# Pairing a minibinder with a strand of a cyanobacterial metalloproteinase inhibitor

The starting design was a 90-residue minibinder modelled with its first strand lying alongside a strand of its target, a tissue inhibitor of metalloproteinase from Cyanobacteriota. All structures here were computed, and every effect on binding is a prediction drawn from them, not a measurement.

Target: MKKMLLSAASLLAIFQATAAYACSCIPSNPQQSFESAQAVFAGRVIDVIQPNPDSEVQVRFEVSRIWKGQKRPQIVVMTSSSSASCGYSFQAGEQYLVYASRQKSQLETGLCSGTKPLSMAEQDLAVLGEGETPRPGR

Starting design: QDYSGYFKAKAEAEALAKKYNAKLSIHQSNRDGVLVGRFAFPFKLDGKDYYAILLYLKKGNLEEEGLFASQDKALVEREAKKFLEAFKAQ

Predicted starting complex, target first:
């Protein structure tokens, strides 16, 4: 009977997996995130700029506290344009604890850097301590 | 802060850019309590080059949106800037 041959072909076609895009990170604690970073600071986002859909996103922070890196009142950090490439989605006006690494001449951060909303950074802040307040150019 | 109006404006800009097969430039800022979404793209219509800016503005409960489009890019940028400055003065 013709019916049995159709069942086998249909089952094989169903096994084509649709890839789910997800950023997967190796777990790290605040000390490990700090050690890997070249800049660690808390700040409020002033600007988020993406010049086109394929470019990196530029994020400018008004800095409130610094634990590592240059002690400037504003810091610019780059991040990938999508969460699938482990880019971090910042919102202008919100505050974050940022762990950033230097790539060539730019600071970069992402979903695997330990960066998080400042309101969720209690464990990090307990490990990091008070930090320093930035000052406008010396 | 309430970002729902911003994301609605962003979705509108993305739909417009997709309609015209254009690459969207996005600038979100928040200074002095003014949330700004600036969504810009070049596009072609009937073989001619145009430029568009969709501008979303929020200060407290006040929200405004403006769409500026022309073949004259400098005009588009100037009118969007005037709209923003007028909003800030409120």

Binder residues Ile26, Gln28 and Asn30 made backbone hydrogen bonds with target Gln50, Val48 and Ile46, respectively. Binder His27 and Arg31 engaged target Asp47, while binder Tyr3, Phe7 and Gln28 gathered around the target's Gln91 to Glu94 stretch. At the far end, binder Lys23 formed a salt bridge with target Asp54.

Each mutant was compared with the working design, the best one up to that point. All substitutions were in the binder.

## Mutant 1

Consider Leu24 to Asn, Ser25 to Asn, Ser29 to Val and Arg31 to Ile. Predicted affinity fell sharply, and the mutant could not be placed reliably on the target. Arg31 had lain against target Ile46 and formed a salt bridge with Asp47. Isoleucine cannot supply that charge, though the other substitutions may also have mattered.

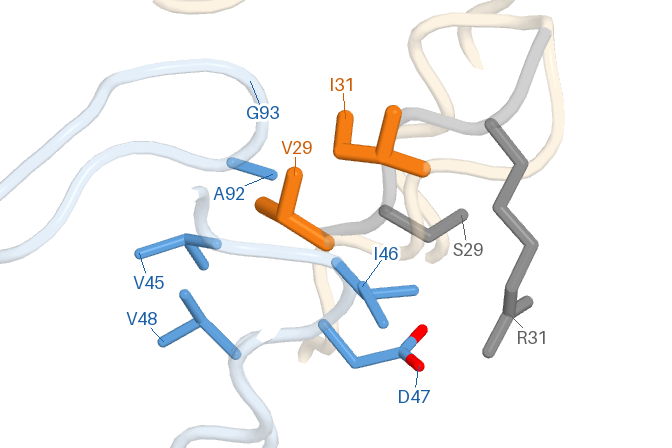
Arg31 to Ile and Ser29 to Val, overlaid on the earlier pose near target Ile46 and Asp47, with old side chains gray, new ones orange and target residues blue. The close-ups each come from a single predicted structure, whose polar contacts are dashed; the text goes by what most predictions agree on, which may be fewer bonds.

## Mutant 2

With Leu24 to Trp, Gln28 to His, Ser29 to Phe and Asn30 to Gln, modelled binding went far down. No dependable complex emerged. On the paired strand, Gln28 had hydrogen-bonded to target Gln91 and the backbone of Ala92. A rigid histidine ring may miss those partners, and the added bulk nearby could have compounded the problem.

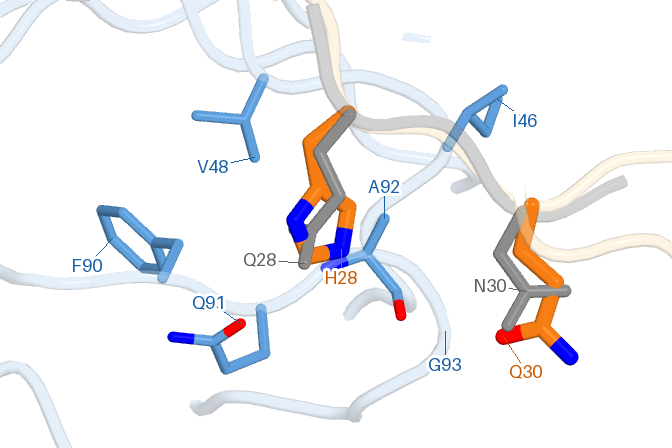
Gln28 to His and Asn30 to Gln, overlaid on the earlier pose near target Ile46, Gln91 and Ala92.

## Mutant 3

The His27 to Arg mutant was predicted to bind better, and it became the working design. Histidine had hydrogen-bonded to target Asp47 and rested against Ile49. Arginine kept the Ile49 contact and formed a salt bridge with Asp47. Its long, positively charged side chain suits an acid beside a hydrophobic residue, which apparently outweighed the like charge of nearby target Arg60.

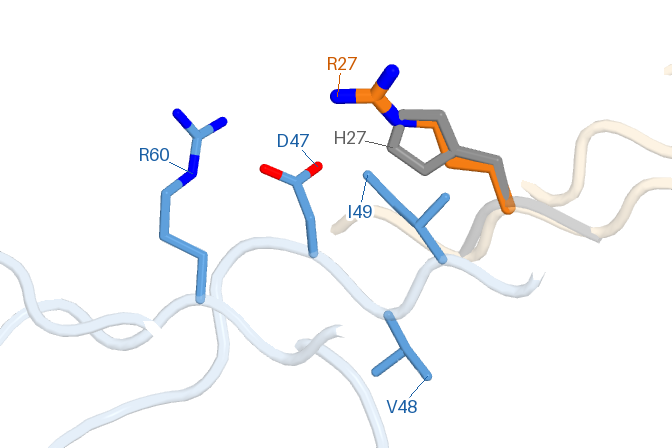
His27 to Arg beside target Asp47, Ile49 and Arg60.

## Mutant 4

Combining Phe7 to Thr, Leu24 to Ile, Ile26 to Thr and Arg27 to His gave a binder predicted to underperform the working design badly. Its position on the target was uncertain. The Arg27 salt bridge was given up, but histidine had been workable at the start, so the other substitutions probably contributed, perhaps by removing the Phe7 ring from beside target Gln91.

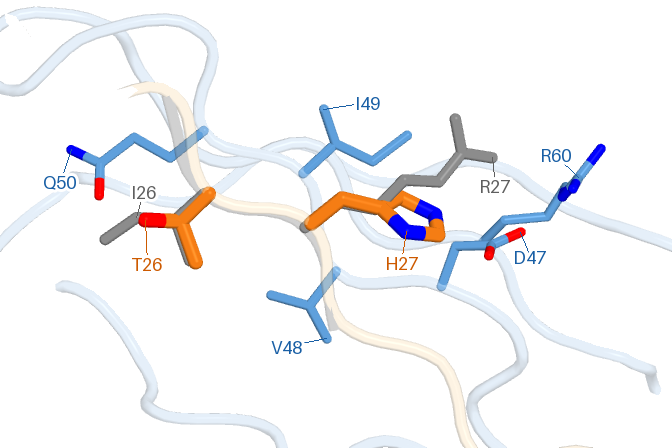
Arg27 to His and Ile26 to Thr, overlaid on the earlier pose near target Asp47, Ile49 and Gln50.

## Mutant 5

Consider Lys10 to Gln, Ser25 to Met, Ile26 to Lys and Asn30 to Ala. Predicted affinity rose, and all four joined Arg27 in the working design.

Position 10 had no consistent target contact before or after. Met25 rested on target Pro51, as serine had, possibly offering its ring more nonpolar surface. Lys26 preserved the backbone bond to target Gln50. Ala30 kept the backbone bond to target Ile46 and the contact with Ala92, while shedding asparagine's hydrogen bond to Ala92 and contact with Gly93. These contacts do not clearly explain the gain, and no single substitution can take the credit.

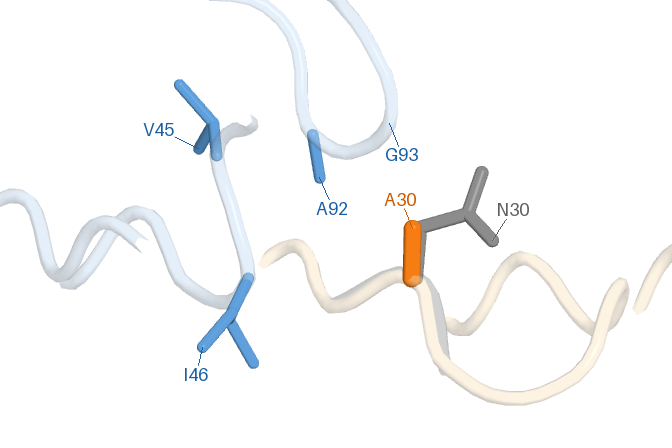
Asn30 to Ala among target Ile46, Ala92 and Gly93.

## Mutant 6

For Lys23 to Leu, Lys26 to Tyr, Gln28 to His and Ala30 to Trp, computed binding dropped steeply. No convincing bound arrangement was found. Lys23, in a loop, had touched target Pro53 and paired with Asp54, whose charge leucine cannot match. Tryptophan may also have crowded target Ala92, and the Gln28 amide was gone.

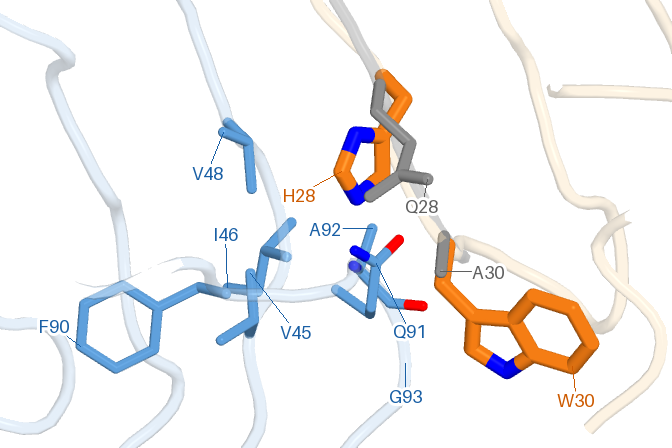
Gln28 to His and Ala30 to Trp, overlaid on the earlier pose near target Ile46, Gln91 and Ala92.

## Mutant 7

The Lys26 to Pro mutant was judged far worse in predicted binding. It had no reliable placement. Both isoleucine and lysine had supported the backbone hydrogen bond with target Gln50. Proline lacks the backbone NH and fits poorly in a regular strand, so it probably disrupted the pairing itself.

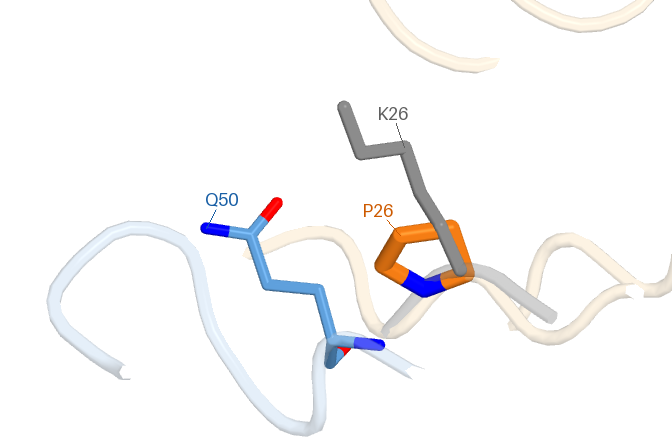
Lys26 to Pro, overlaid on the earlier pose beside target Gln50.

## Mutant 8

With Arg27 to Gln alone, the binder was expected to fall far short of the working design. The complex became uncertain. Glutamine can hydrogen-bond, but it is shorter than arginine and cannot form the salt bridge with target Asp47. Charge may not be the whole story, since histidine had served at the start, perhaps helped by its ring lying against target Ile49.

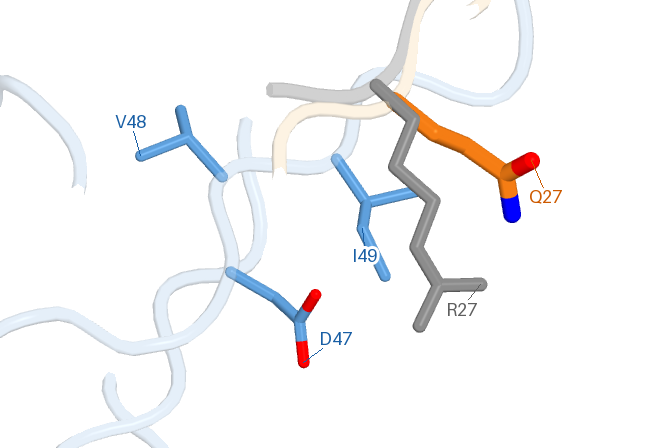
Arg27 to Gln, overlaid on the earlier pose near target Asp47 and Ile49.

## Mutant 9

Consider Leu24 to Phe. Predicted affinity was essentially unchanged, and the working design kept leucine. Both side chains only grazed the target from Gln50 to Pro53, although binder Lys26 gained a contact with Gln50 in the mutant. This loop position seemed too peripheral for a larger hydrophobic group to help.

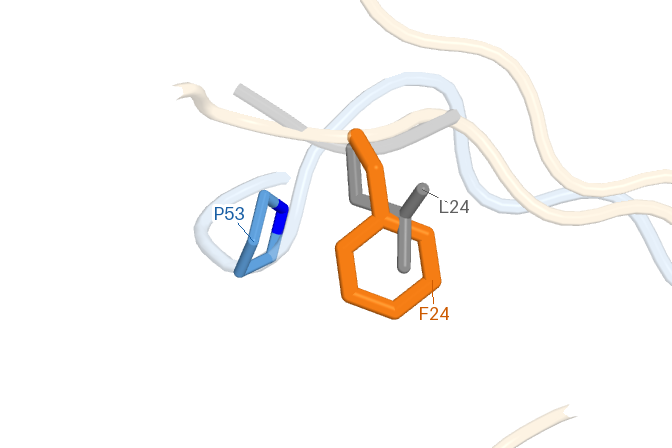
Leu24 to Phe near target Pro53.

## Mutant 10

With Met25 to Ser, Arg27 to His, Gly47 to Asp and Leu57 to Ala, modelled binding went down heavily. The mutant lacked a trustworthy docking position. The first two substitutions restored starting residues opposite target Pro51 and Asp47. Binder Gly47, in a loop, and Leu57, in the third strand, had no regular target contact, so any harm there may have come through the binder's fold.

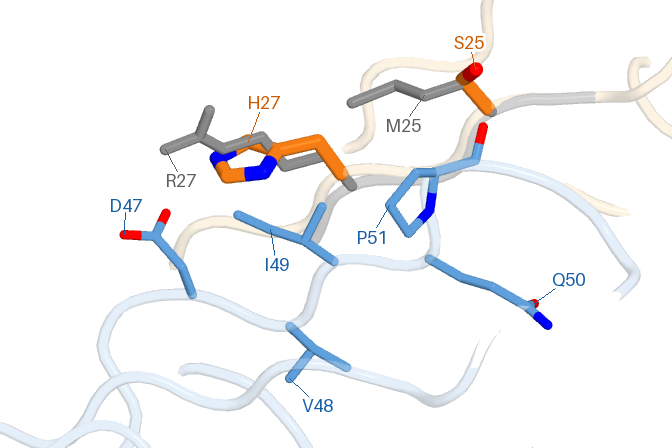
Arg27 to His and Met25 to Ser, overlaid on the earlier pose near target Asp47, Ile49 and Pro51.

## Mutant 11

The mutant carrying Tyr3 to Ser, Lys26 to Gly, Arg27 to Met and Ala30 to Gln was predicted to bind much worse. Its placement was unresolved. From the first helix, Tyr3 had leaned on target Gln91 and Glu94 and hydrogen-bonded to Glu94 and the Ala92 backbone. Serine probably cannot reach that far. Methionine also removed the charge at 27, and glycine may have loosened the strand.

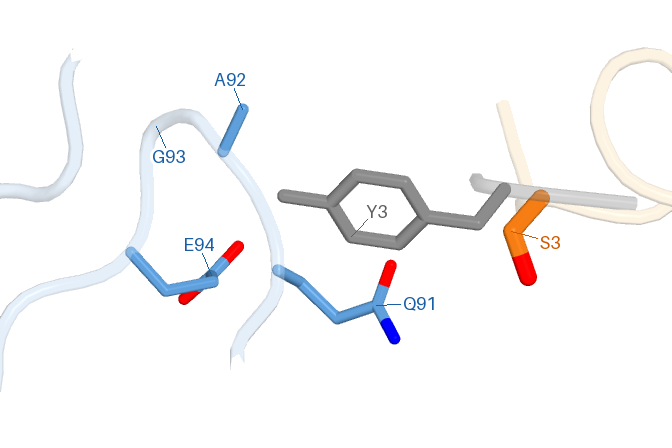
Tyr3 to Ser, overlaid on the earlier pose near target Gln91, Ala92 and Glu94.

## Mutant 12

Given Phe7 to Leu, Arg27 to Lys, Ser29 to Leu and Leu35 to Phe, the binder was computed to trail the working design by a wide margin. No clear binding mode emerged. Arg27 and Ser29 had both engaged target Asp47. Lysine keeps the charge without arginine's broad hydrogen-bonding head, and leucine lacks serine's hydroxyl, so hold on that acid may have suffered. Phe7 and Leu35 had only brushed the target.

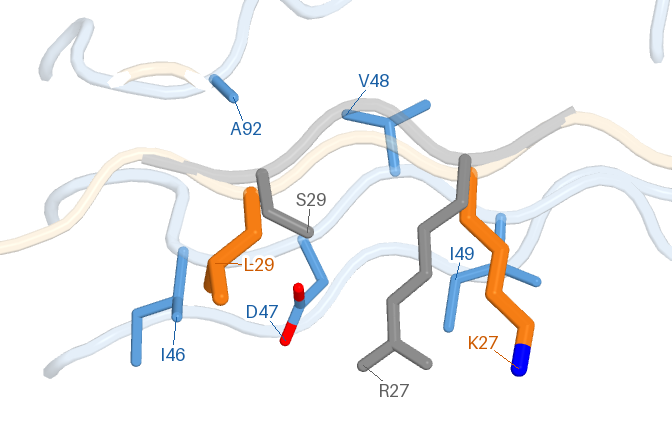
Arg27 to Lys and Ser29 to Leu, overlaid on the earlier pose near target Asp47 and Ile49.

## Mutant 13

Consider Tyr3 to Met, Lys23 to Asp, Arg27 to Ala and Gln28 to Met. Predicted affinity was greatly lowered, with no credible complex. Each substitution removed a group that had made a hydrogen bond or salt bridge with the target. Aspartate at 23 also put a negative charge where lysine had met target Asp54, inviting repulsion.

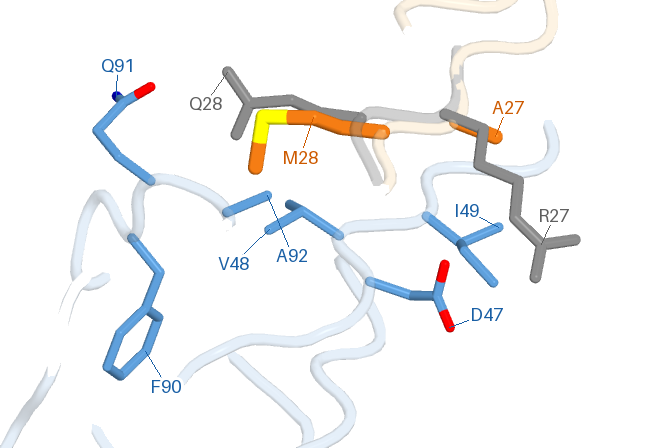
Gln28 to Met and Arg27 to Ala, overlaid on the earlier pose near target Asp47, Gln91 and Ala92.

## Mutant 14

For Phe7 to Leu, Gln28 to Ala, Ser29 to Thr and Leu35 to Lys, expected binding dropped a long way. The binder's position was left in doubt. Threonine retained a hydroxyl that might still meet target Asp47, but alanine could not replace the Gln28 side chain's bonds to target Gln91 and Ala92. That loss is a plausible cause, though it was not isolated.

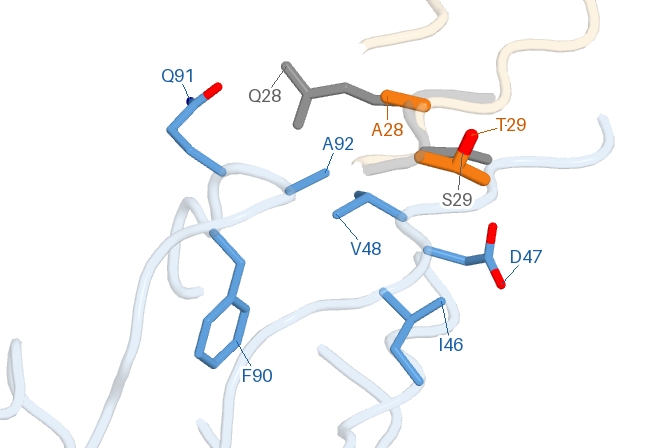
Gln28 to Ala and Ser29 to Thr, overlaid on the earlier pose near target Asp47, Gln91 and Ala92.

## Mutant 15

The mutant with Tyr3 to Asn, Lys26 to Ile, Gln28 to Tyr and Ala30 to Asn was judged far worse in modelled binding. It could not be docked with confidence. Ile26 and Asn30 had both been accommodated at the start, which points toward positions 3 and 28. Shortening one and enlarging the other may have upset their shared fit around target Gln91 and Ala92.

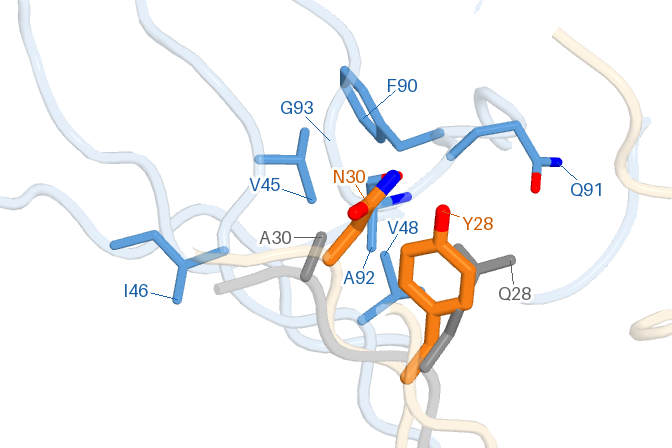
Gln28 to Tyr and Ala30 to Asn, overlaid on the earlier pose near target Ile46, Gln91 and Ala92.

## Mutant 16

With Met25 to Thr, Lys26 to Ile, Arg27 to Leu and Leu35 to Phe, the binder was predicted to underperform severely. No dependable arrangement appeared. Leucine might still cover target Ile49, but it offers Asp47 neither charge nor a hydrogen bond. That fits the sensitivity of position 27, without clearing the other substitutions.

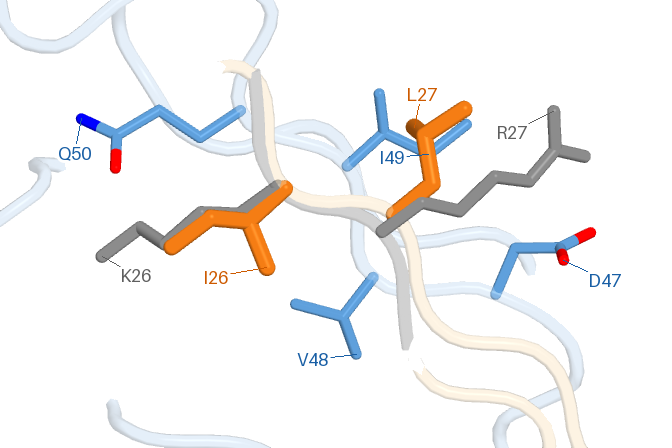
Arg27 to Leu and Lys26 to Ile, overlaid on the earlier pose near target Asp47, Ile49 and Gln50.

## Mutant 17

Consider Tyr3 to Phe, Met25 to Gln, Lys26 to Leu and Arg31 to Ile. Computed affinity fell markedly, and the bound position was unclear. Phenylalanine kept the ring but lacked the hydroxyl available for bonding to target Ala92 and Glu94. The Met25 contact with target Pro51 and the Arg31 contact with target Ile46 may have suffered too.

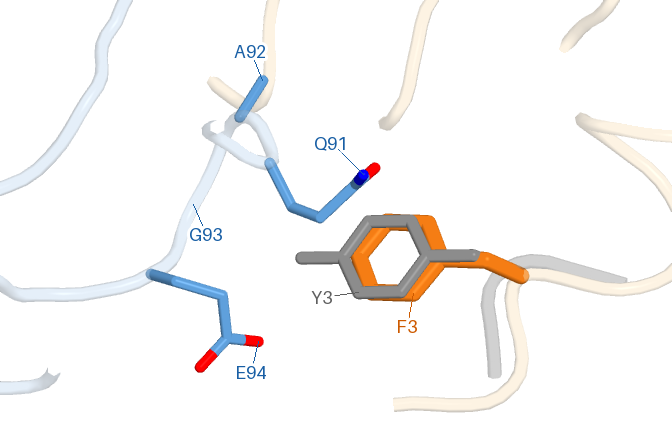
Tyr3 to Phe, overlaid on the earlier pose near target Gln91, Ala92 and Glu94.

## Mutant 18

With Phe7 to Ser, Met25 to Ser, Lys26 to Leu and Gln28 to Val, predicted binding went far down. The model gave no firm placement. Valine suits a strand and could preserve the backbone bond to target Val48, but its short nonpolar side chain cannot hydrogen-bond to Gln91 or Ala92. The two serines also reduced the binder's nonpolar surface near target Gln91 and Pro51.

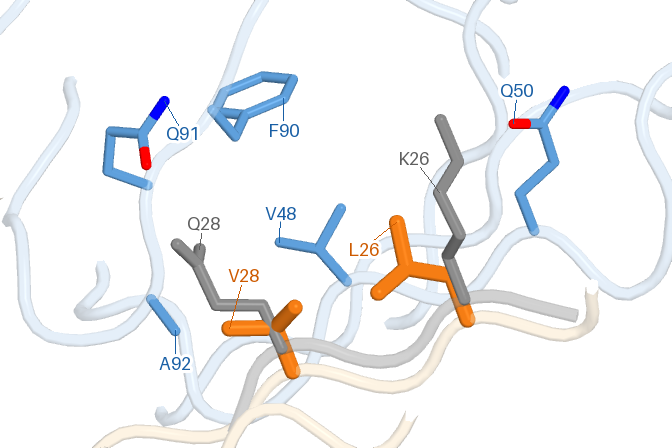
Gln28 to Val and Lys26 to Leu, overlaid on the earlier pose near target Val48, Gln50 and Gln91.

## What this target wants from a binder

The best design overall was mutant 5, carrying Lys10 to Gln, Ser25 to Met, Ile26 to Lys, His27 to Arg and Asn30 to Ala. It was predicted to bind far better than the start, with a confidently modelled interface.

Final design: QDYSGYFKAQAEAEALAKKYNAKLMKRQSARDGVLVGRFAFPFKLDGKDYYAILLYLKKGNLEEEGLFASQDKALVEREAKKFLEAFKAQ

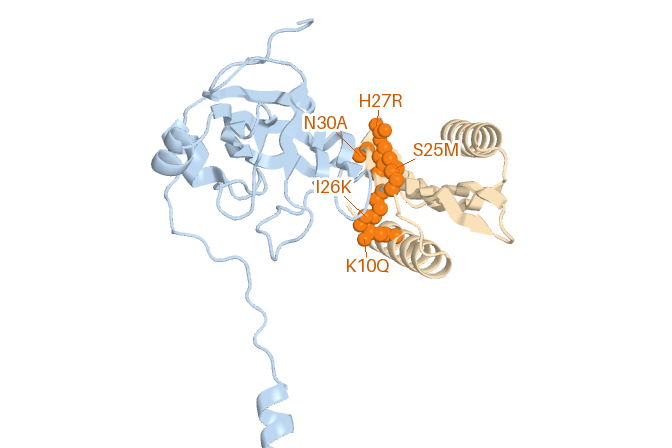
The whole final complex, with the target pale blue, the binder pale orange and side chains that differ from the start as orange spheres.

The predictions favor a regular binder strand whose backbone at 26, 28 and 30 pairs with target Gln50, Val48 and Ile46. The clearest side-chain preference was arginine at 27, bridging to target Asp47 while covering Ile49, with binder Ser29 also hydrogen-bonding to that acid.

They also favor keeping binder Tyr3 and Gln28 for hydrogen bonds around target Gln91, Ala92 and Glu94, and Lys23 opposite target Asp54, although these were only ever changed in combination. Methionine at 25, alanine at 30 and arginine at 31 suited the modelled contacts with target Pro51, Ala92 and Ile46, respectively.

The predictions argue most directly against proline at 26 and glutamine at 27. More tentatively, they discourage bulky residues at 30 and stripping the polar groups from 3, 23, 28 or 29. Enlarging Leu24 to phenylalanine offered no predicted benefit.